# Engineering a nanobody against YycF

A proline sits in a surface loop of the transcriptional regulatory protein YycF from Paracoccus, close to a short strand and a helix bearing charged side chains. A nanobody directed at this site was mutated in successive rounds, each variant being built on and compared with the best design so far, the current lead. All structures and binding effects described here were inferred by computation, not observed in experiments.

Target sequence: MLDILMIEDEPNIAEAVRFILSREGWQVALHGDGLGGIEAIRGAKPRLVILDVMLPHRSGTEILAELRGDHDPSLAATPVLMLTARGQAGLEMPQADAVLAKPFANNDLRAMVRRMLV

Starting nanobody: QVQLQESGGGLEQPGGSLRLSCATSGVISELLSVGWYRQAPGKQRELVATFLGGGKPKYADFVEGRFTISRDNAKNTVYLQMNGLRPEDTAVYYCHAQEELRPPTIYINYWGQGTQVTVSS

Backbone model:
Amino acid sequence: MLDILMIEDEPNIAEAVRFILSREGWQVALHGDGLGGIEAIRGAKPRLVILDVMLPHRSGTEILAELRGDHDPSLAATPVLMLTARGQAGLEMPQADAVLAKPFANNDLRAMVRRMLV
Amino acid sequence: QVQLQESGGGLEQPGGSLRLSCATSGVISELLSVGWYRQAPGKQRELVATFLGGGKPKYADFVEGRFTISRDNAKNTVYLQMNGLRPEDTAVYYCHAQEELRPPTIYINYWGQGTQVTVSS
């Protein structure tokens, strides 16, 4: 069973996050584009999605909206941690379970993921 | 950590009224936002009304002055007074709160289980 699917188009960020989280014993998969994001979530059925807002082709907020509108209630309820740039983004993403603003500390990332996978 | 419990939903006639309540386990004045969303069958969840910080409430355009959000900080309870109900108001109404856990970096969204509002045609 996959613990975490991360949707992030910057490969250095995605690999760094996978490294940090995998050391906690979690299984982490990566999807590197906004295109195909909802299909990746449907296929992997992860316990948690880490979703960057700023993605090419299809934004994280669009993917989140598609997820929450999914006909499968358990999939639609998948915990989502949104990654966003500094600013008002937290107030604009109520359908995410949590929001983590960039730049973030490794300890904040680990703590949030641990909280959300309980 | 914040738990939200809605009550007050039910069946009403067009033009009728309902008052929804949301009891919170958190201190309302310490939340970044607290308010109401709704979700009709087959539709996306949408904002109805919310308090942002300690400021004035914000309402969705479709409210058209028919609904009023209020709060009682001493009881940690938020209310939605719904007047002039229409069949298109039929939805599950959710209490929502946002906590700023570690400013400016970490924000948590909390949802209640929802309360059904049905307006007959």

Residues are numbered sequentially along each chain, not by an antibody scheme. In the starting model, the binder's CDR3 ran along the target's strand, pairing backbone to backbone with D97, V99 and A101. Binder residues Y37, H96 and W111 gathered around the loop proline, target P94.

## Round 1: P104G

Binder P104, in CDR3, only grazed target R86 and A101. Against the starting design, the predicted binding advantage went to P104G, which became the current lead.

Glycine grazed the same residues, and binder T105 lost its packing on target L100, so new contacts did not explain the gain. Removing proline's rigid ring may have let the loop settle more comfortably.

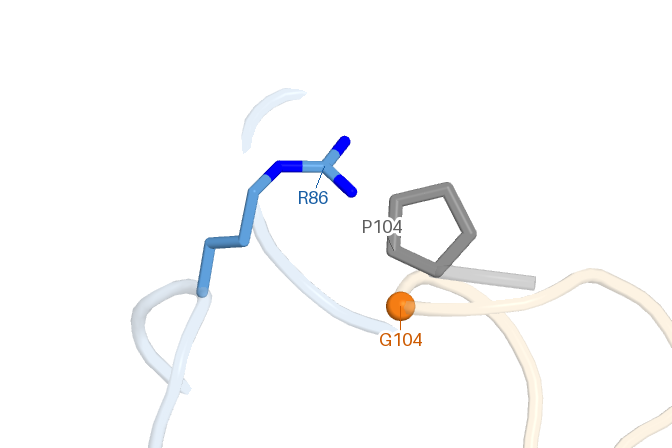
P104G near target R86, with the old side chain in gray, the new one in orange and target residues in blue. In every panel, a dashed line is a polar contact in that particular model; the text goes by what most predictions agree on, which may be fewer bonds.

## Round 2: S33R and N109W

Binder S33, in CDR1, lay at the edge of target L91. In CDR3, N109 hydrogen-bonded to the backbone of target M93 and A96, packed on P94 and paired with D97. Compared with the current lead, S33R with N109W was predicted to reduce affinity and was dropped.

R33 reached target G90 and E92, and W109 packed along E92 to P94 but lost the A96 bond. Binder H96 and Q98 also lost their holds on target P94 and G90. The larger side chains may have disturbed their neighbors, though neither was tested alone.

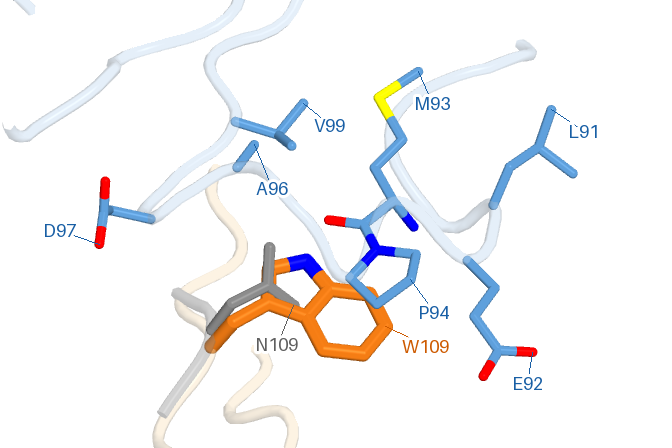
N109W beside target L91 to P94, A96, D97 and V99.

## Round 3: Y107N

Binder Y107, in CDR3, packed on target A89 and V99 and paired with the V99 backbone. In the model, Y107N made the binder far less sticky than the current lead.

Asparagine kept the backbone pairing but lost the packing. A small polar side chain probably could not cover this nonpolar patch.

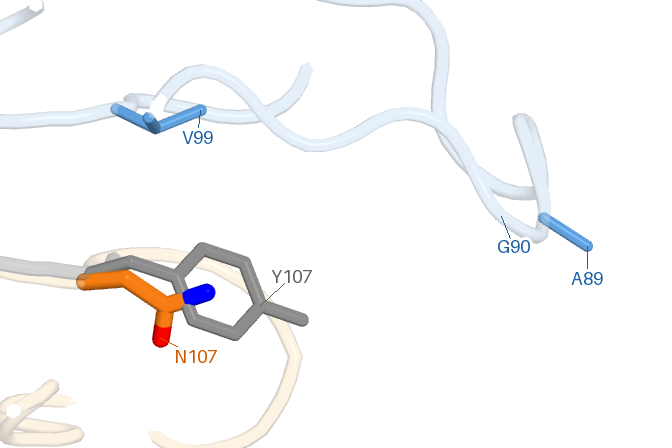
Y107N beside target A89, G90 and V99.

## Round 4: Y107H

The same tyrosine, resting on target A89 and V99, was next changed to histidine. Predicted binding favored the current lead over Y107H.

Histidine retained the backbone pairing and the A89 contact but no longer packed on V99. Its milder penalty relative to asparagine suggested that a smaller, more polar ring could do part of tyrosine's job.

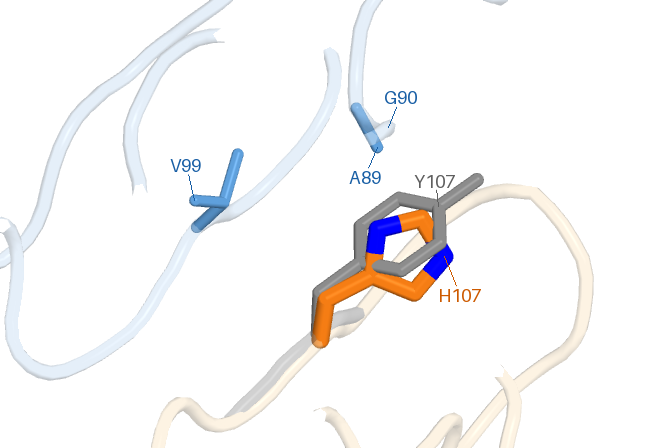
Y107H beside target A89, G90 and V99.

## Round 5: N109D

Binder N109 directed its amide toward the backbone of target M93 and A96. N109D was predicted to reduce affinity sharply relative to the current lead.

The variant had no reliable bound arrangement. Aspartate is nearly the same shape as asparagine, but its side chain cannot donate hydrogen bonds to backbone carbonyls. It would also bring a negative charge near target D97.

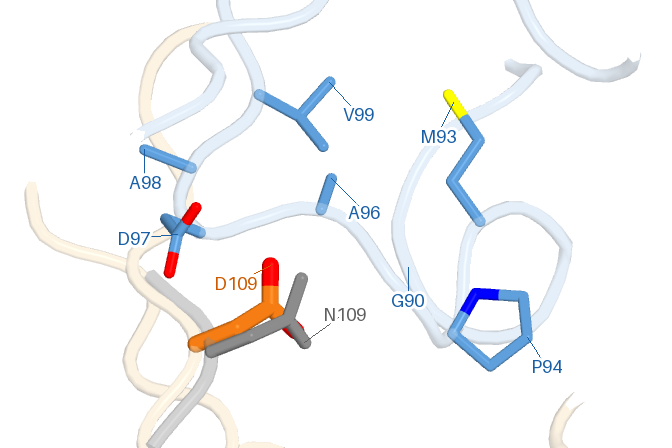
N109D near target G90, M93, P94 and A96 to V99.

## Round 6: G104D

Binder G104 made only glancing contact with target R86 and A101. G104D left the modelled binder about as sticky as the current lead, which was retained.

D104 packed on target R86 and hydrogen-bonded to it through the binder backbone, yet these contacts brought no clear benefit. The position evidently did not require glycine.

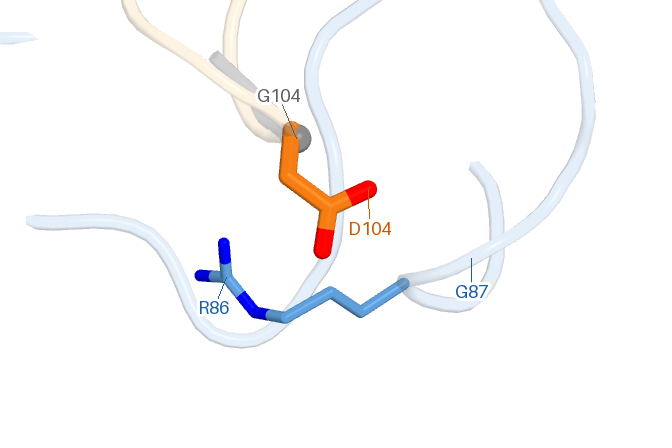
G104D beside target R86 and G87.

## Round 7: G104F and Y110L

Binder G104 lay near target R86, while Y110, at the end of CDR3, hydrogen-bonded to target R115. When G104F with Y110L was set against the current lead, the lead had the predicted advantage.

F104 made a backbone hydrogen bond to R86, and L110 found no lasting contact, although binder Q1 picked up R115. Losing the tyrosine's bond was a plausible cost, but it could not be separated from the effect of F104.

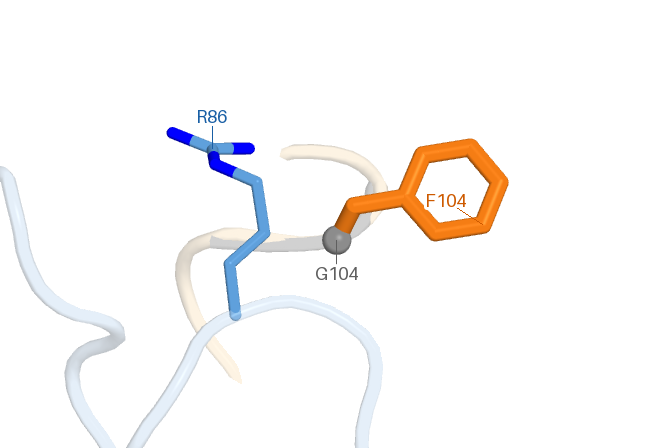
G104F beside target R86.

## Round 8: N109Y

Binder N109, lodged against the target's loop from M93 to D97, was changed to tyrosine. N109Y was predicted to bind much more weakly than the current lead.

The variant could not be placed on the target with confidence. Tyrosine probably could not reproduce the short amide's hydrogen bonds. Bulk alone was an incomplete explanation, since the W109 variant had still docked.

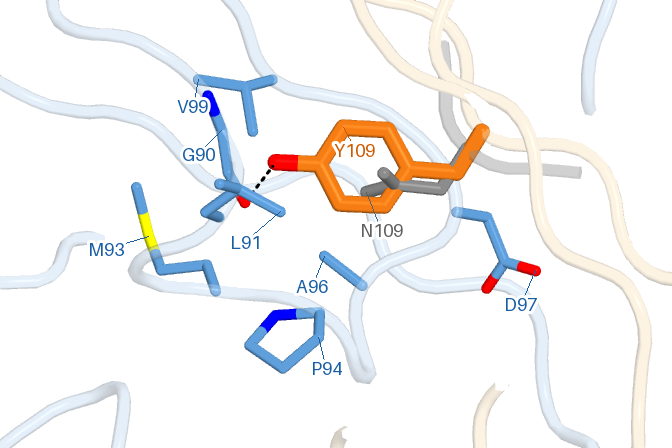
N109Y near target G90, L91, M93, P94, A96, D97 and V99.

## Round 9: T105L

Binder T105, in CDR3, hydrogen-bonded to target R86 and paired with the A101 backbone. T105L made the modelled binder neither more nor less sticky, and the current lead stayed.

Leucine kept the pairing and gave up the R86 bond. Elsewhere, binder L32 gained packing on target L91, while Q98 lost packing on target G90. The backbone at 105 seemed to matter more than the side chain.

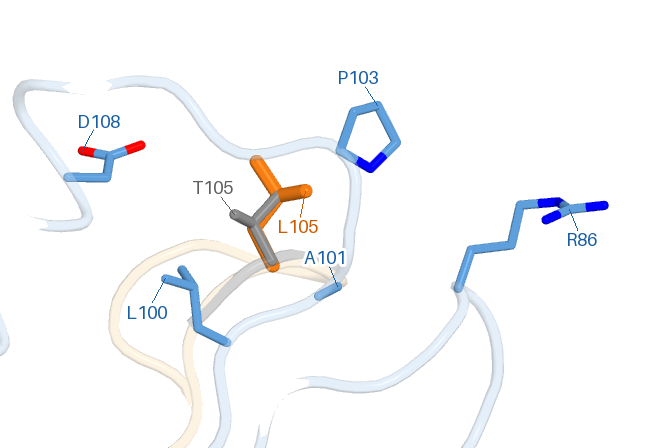
T105L near target R86, L100, A101, P103 and D108.

## Round 10: L52M, L101Y and Y110P

Binder L52, in CDR2, packed on target L91. In CDR3, L101 skimmed target R115 and Y110 hydrogen-bonded to it. Against L52M, L101Y and Y110P together, the current lead held a large advantage in predicted binding.

No dependable complex emerged. Proline would remove the R115 bond and might distort the backbone just after N109, but any of the mutations could have contributed.

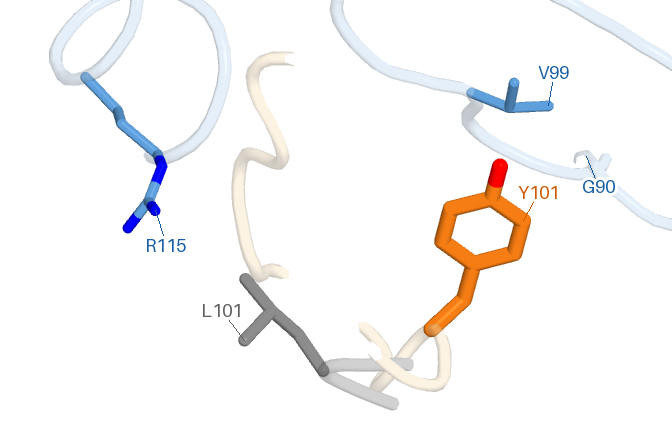
L101Y near target G90, V99 and R115, with the variant laid onto the earlier design's pose.

## Round 11: T105K, Y107F and I108V

Along CDR3, binder T105 contacted target R86 and A101, Y107 packed on A89 and V99, and I108 packed on M112 and R115. Together, T105K, Y107F and I108V were predicted to enhance affinity over the current lead, and all were carried forward.

The backbone pairing survived. K105 traded the R86 bond for one to the backbone of target P103, F107 extended its packing to G87 and Q88, and V108 made only light contact. Without the hydroxyl, the ring may have fitted more snugly, although no single mutation could be credited.

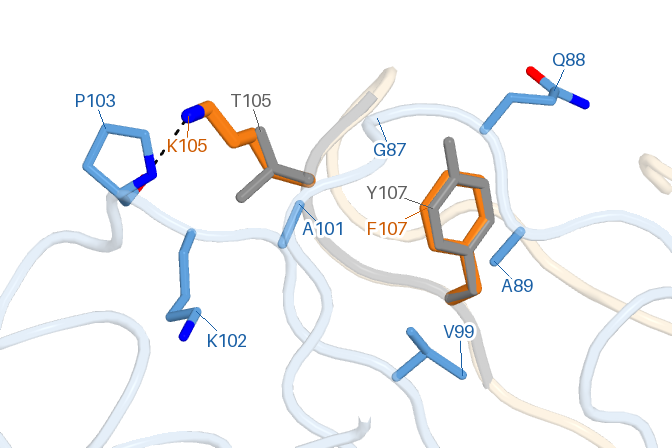
Y107F and T105K beside target G87 to A89, V99 and A101 to P103.

## Round 12: Q98N and R102K

In CDR3, binder Q98 packed on target G90 and hydrogen-bonded to its backbone, while R102 packed on target D108 and formed a salt bridge with it. Q98N with R102K made the modelled binder stickier than the current lead, and the variant took its place.

N98 kept the G90 bond and packed on L91, and K102 kept the salt bridge. Binder F107 shifted from target Q88 to G90, and binder L32 replaced T50 against target L91. Preserving both polar links with smaller side chains may have allowed a better fit, though the mutations were not separated.

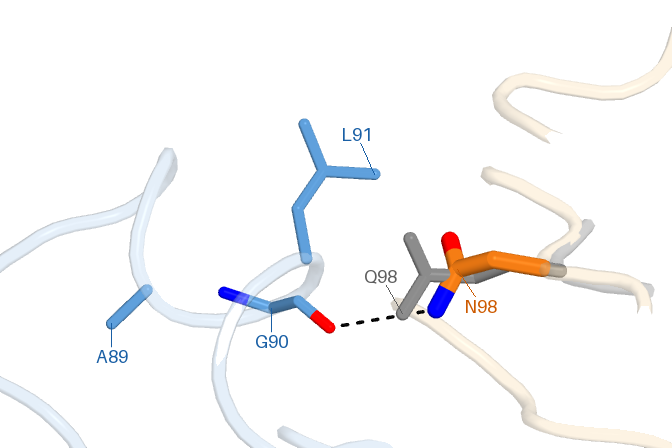
Q98N beside target A89, G90 and L91.

## Round 13: S33H, G104L and N109L

Binder S33 brushed target L91, G104 brushed G87 and A101, and N109 bonded to the M93 and A96 backbone. Between the current lead and the variant with S33H, G104L and N109L, predicted binding strongly favored the lead.

The variant's position on the target was uncertain. Leucine's lack of side-chain hydrogen bonds at 109 was a likely factor, given the earlier single mutations there, but the other changes were not ruled out.

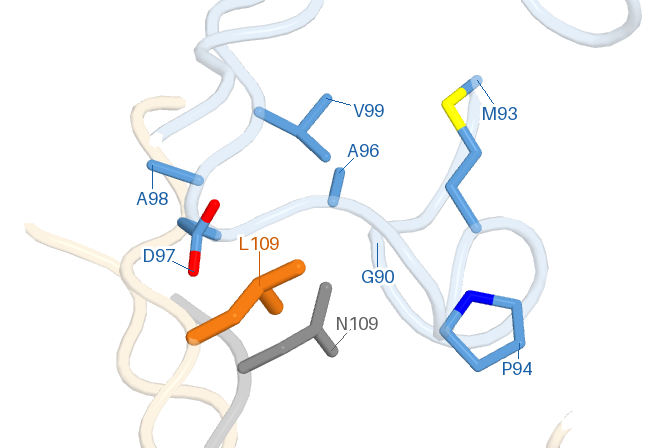
N109L near target G90, M93, P94 and A96 to V99.

## Round 14: L32A

Binder L32, in CDR1, packed on target L91. L32A was predicted to enhance affinity relative to the current lead and was adopted.

Alanine scarcely reached L91, but binder F107 now packed on it. Trimming the leucine may have given L91 room to settle against the aromatic ring, so that giving up one contact allowed a more useful one.

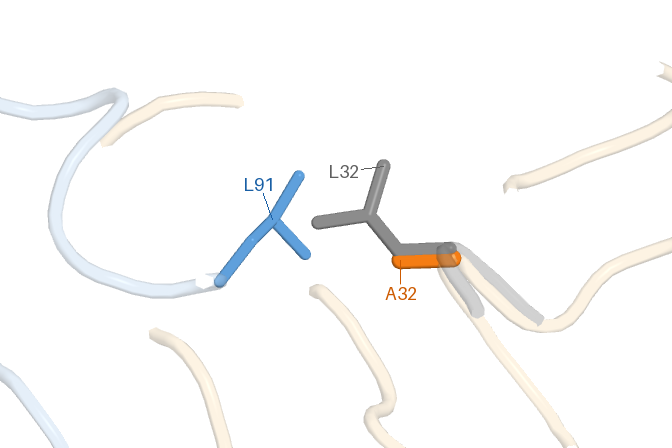
L32A beside target L91.

## Round 15: I106P, V108L and N109D

In CDR3, binder I106 packed on target L100, D108 and M112, V108 lightly touched D97, A98, M112 and R115, and N109 held the P94 loop. I106P, V108L and N109D together left the modelled binder far less sticky than the current lead.

No credible docking was found. N109D had already been damaging alone, so little could be learned about the others, although proline generally fits poorly within a paired strand.

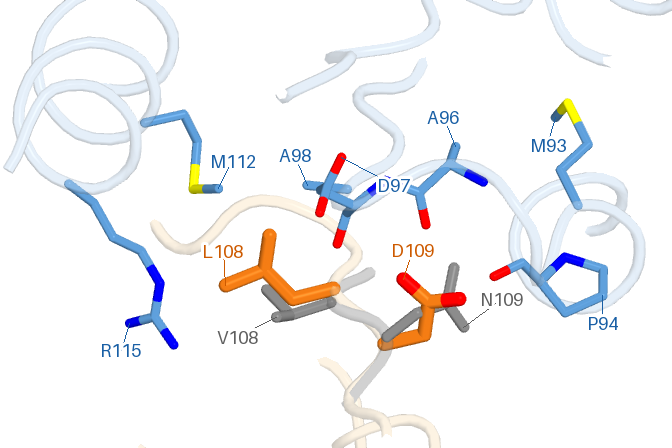
N109D and V108L near target M93, P94, A96 to A98, M112 and R115, with the variant laid onto the earlier design's pose.

## Round 16: K102H, F107W and N109K

Binder K102 formed the salt bridge with target D108, F107 packed on G87, G90, L91 and V99, and N109 bonded to M93 and A96. Against K102H, F107W and N109K combined, the predicted advantage lay heavily with the current lead.

H102 made a hydrogen bond in place of the salt bridge, and W107 gained target A101 but lost L91. K109 bonded to G90 and M93 rather than M93 and A96, while binder N98 lost its G90 bond. The contacts remained extensive but were apparently less well matched, with no single cause identifiable.

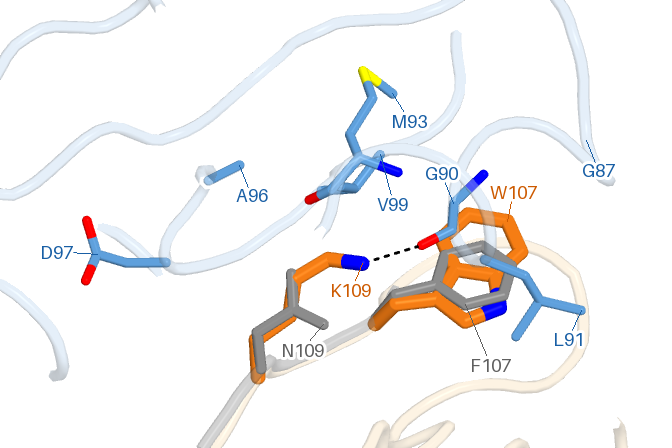
F107W and N109K beside target G87, G90, L91, M93, A96, D97 and V99.

## Round 17: L101W and N109T

Binder L101 lay at the fringe of target M112 and R115, and N109 bridged the M93 and A96 backbone. L101W with N109T was predicted to reduce affinity greatly compared with the current lead.

The complex could not be modelled reliably. Threonine is polar but may be too short to replace the amide, and a cost from the bulky W101 was also possible.

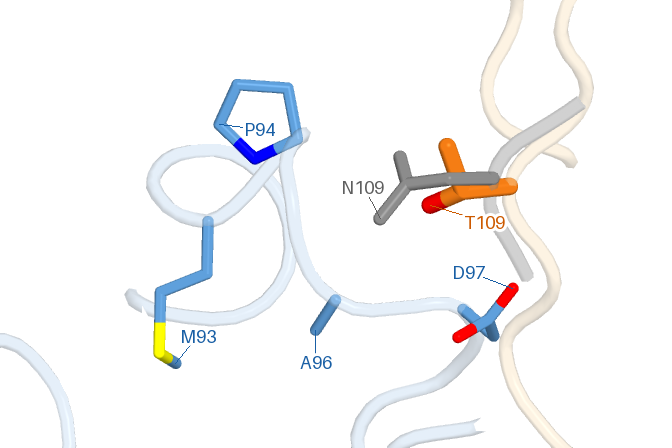
N109T near target M93, P94, A96 and D97, with the variant laid onto the earlier design's pose.

## Round 18: N98R

Binder N98 hydrogen-bonded to the backbone of target G90 and packed on L91. In the model, N98R rendered the binder less sticky than the current lead and was not kept.

Arginine bonded to the backbone of target E92 instead, and binder F107 lost its packing on G90, L91 and V99. The long side chain probably unsettled the ring's seat.

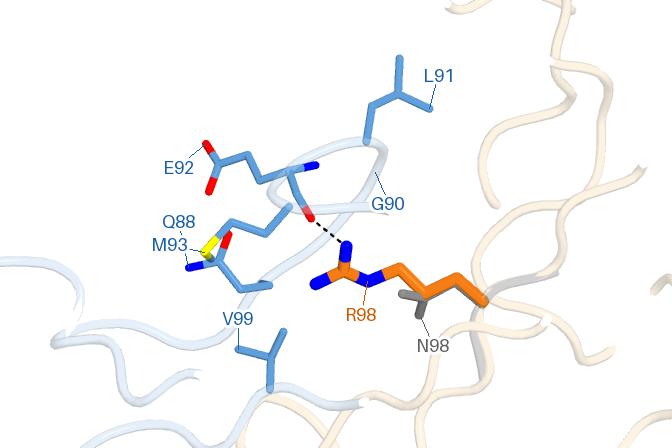
N98R near target Q88, G90 to M93 and V99.

## The resulting design

The best design was the lead from round 14, carrying L32A, Q98N, R102K, P104G, T105K, Y107F and I108V. It was predicted to bind far better than the starting nanobody, through a confidently modelled interface.

Final sequence: QVQLQESGGGLEQPGGSLRLSCATSGVISELASVGWYRQAPGKQRELVATFLGGGKPKYADFVEGRFTISRDNAKNTVYLQMNGLRPEDTAVYYCHANEELKPGKIFVNYWGQGTQVTVSS

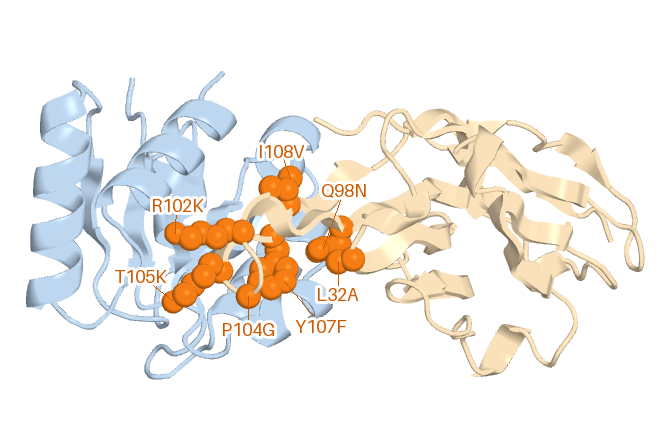
The final complex, with the target in pale blue, the binder in pale orange and the side chains that differ from the start as orange spheres.

## What this target wants from a binder

The predictions favored a CDR3 that paired through binder positions 105, 107 and 109 with the backbone of target A101, V99 and D97. At 109 they favored asparagine, whose amide reached the M93 and A96 backbone. Every variant that replaced it fared worse, including the single changes to aspartate and tyrosine. At 107 they favored a phenylalanine or tyrosine ring over target V99 and the stretch from G87 to L91, rather than a smaller polar residue.

Around this core, the best design had a short amide at 98 for target G90, a positive charge at 102 for D108, isoleucine at 106 against L100 and M112, and tyrosine at 110 for R115. Binder Y37, H96 and W111 surrounded target P94. Apart from 98, these positions were never changed alone, so their individual worth was less certain.

Positions 104 and 105 tolerated some variety. The predictions argued against proline at 104, against arginine at 98 and for alanine over leucine at 32, which suggests leaving CDR3 free to settle and keeping the space around target L91 uncrowded.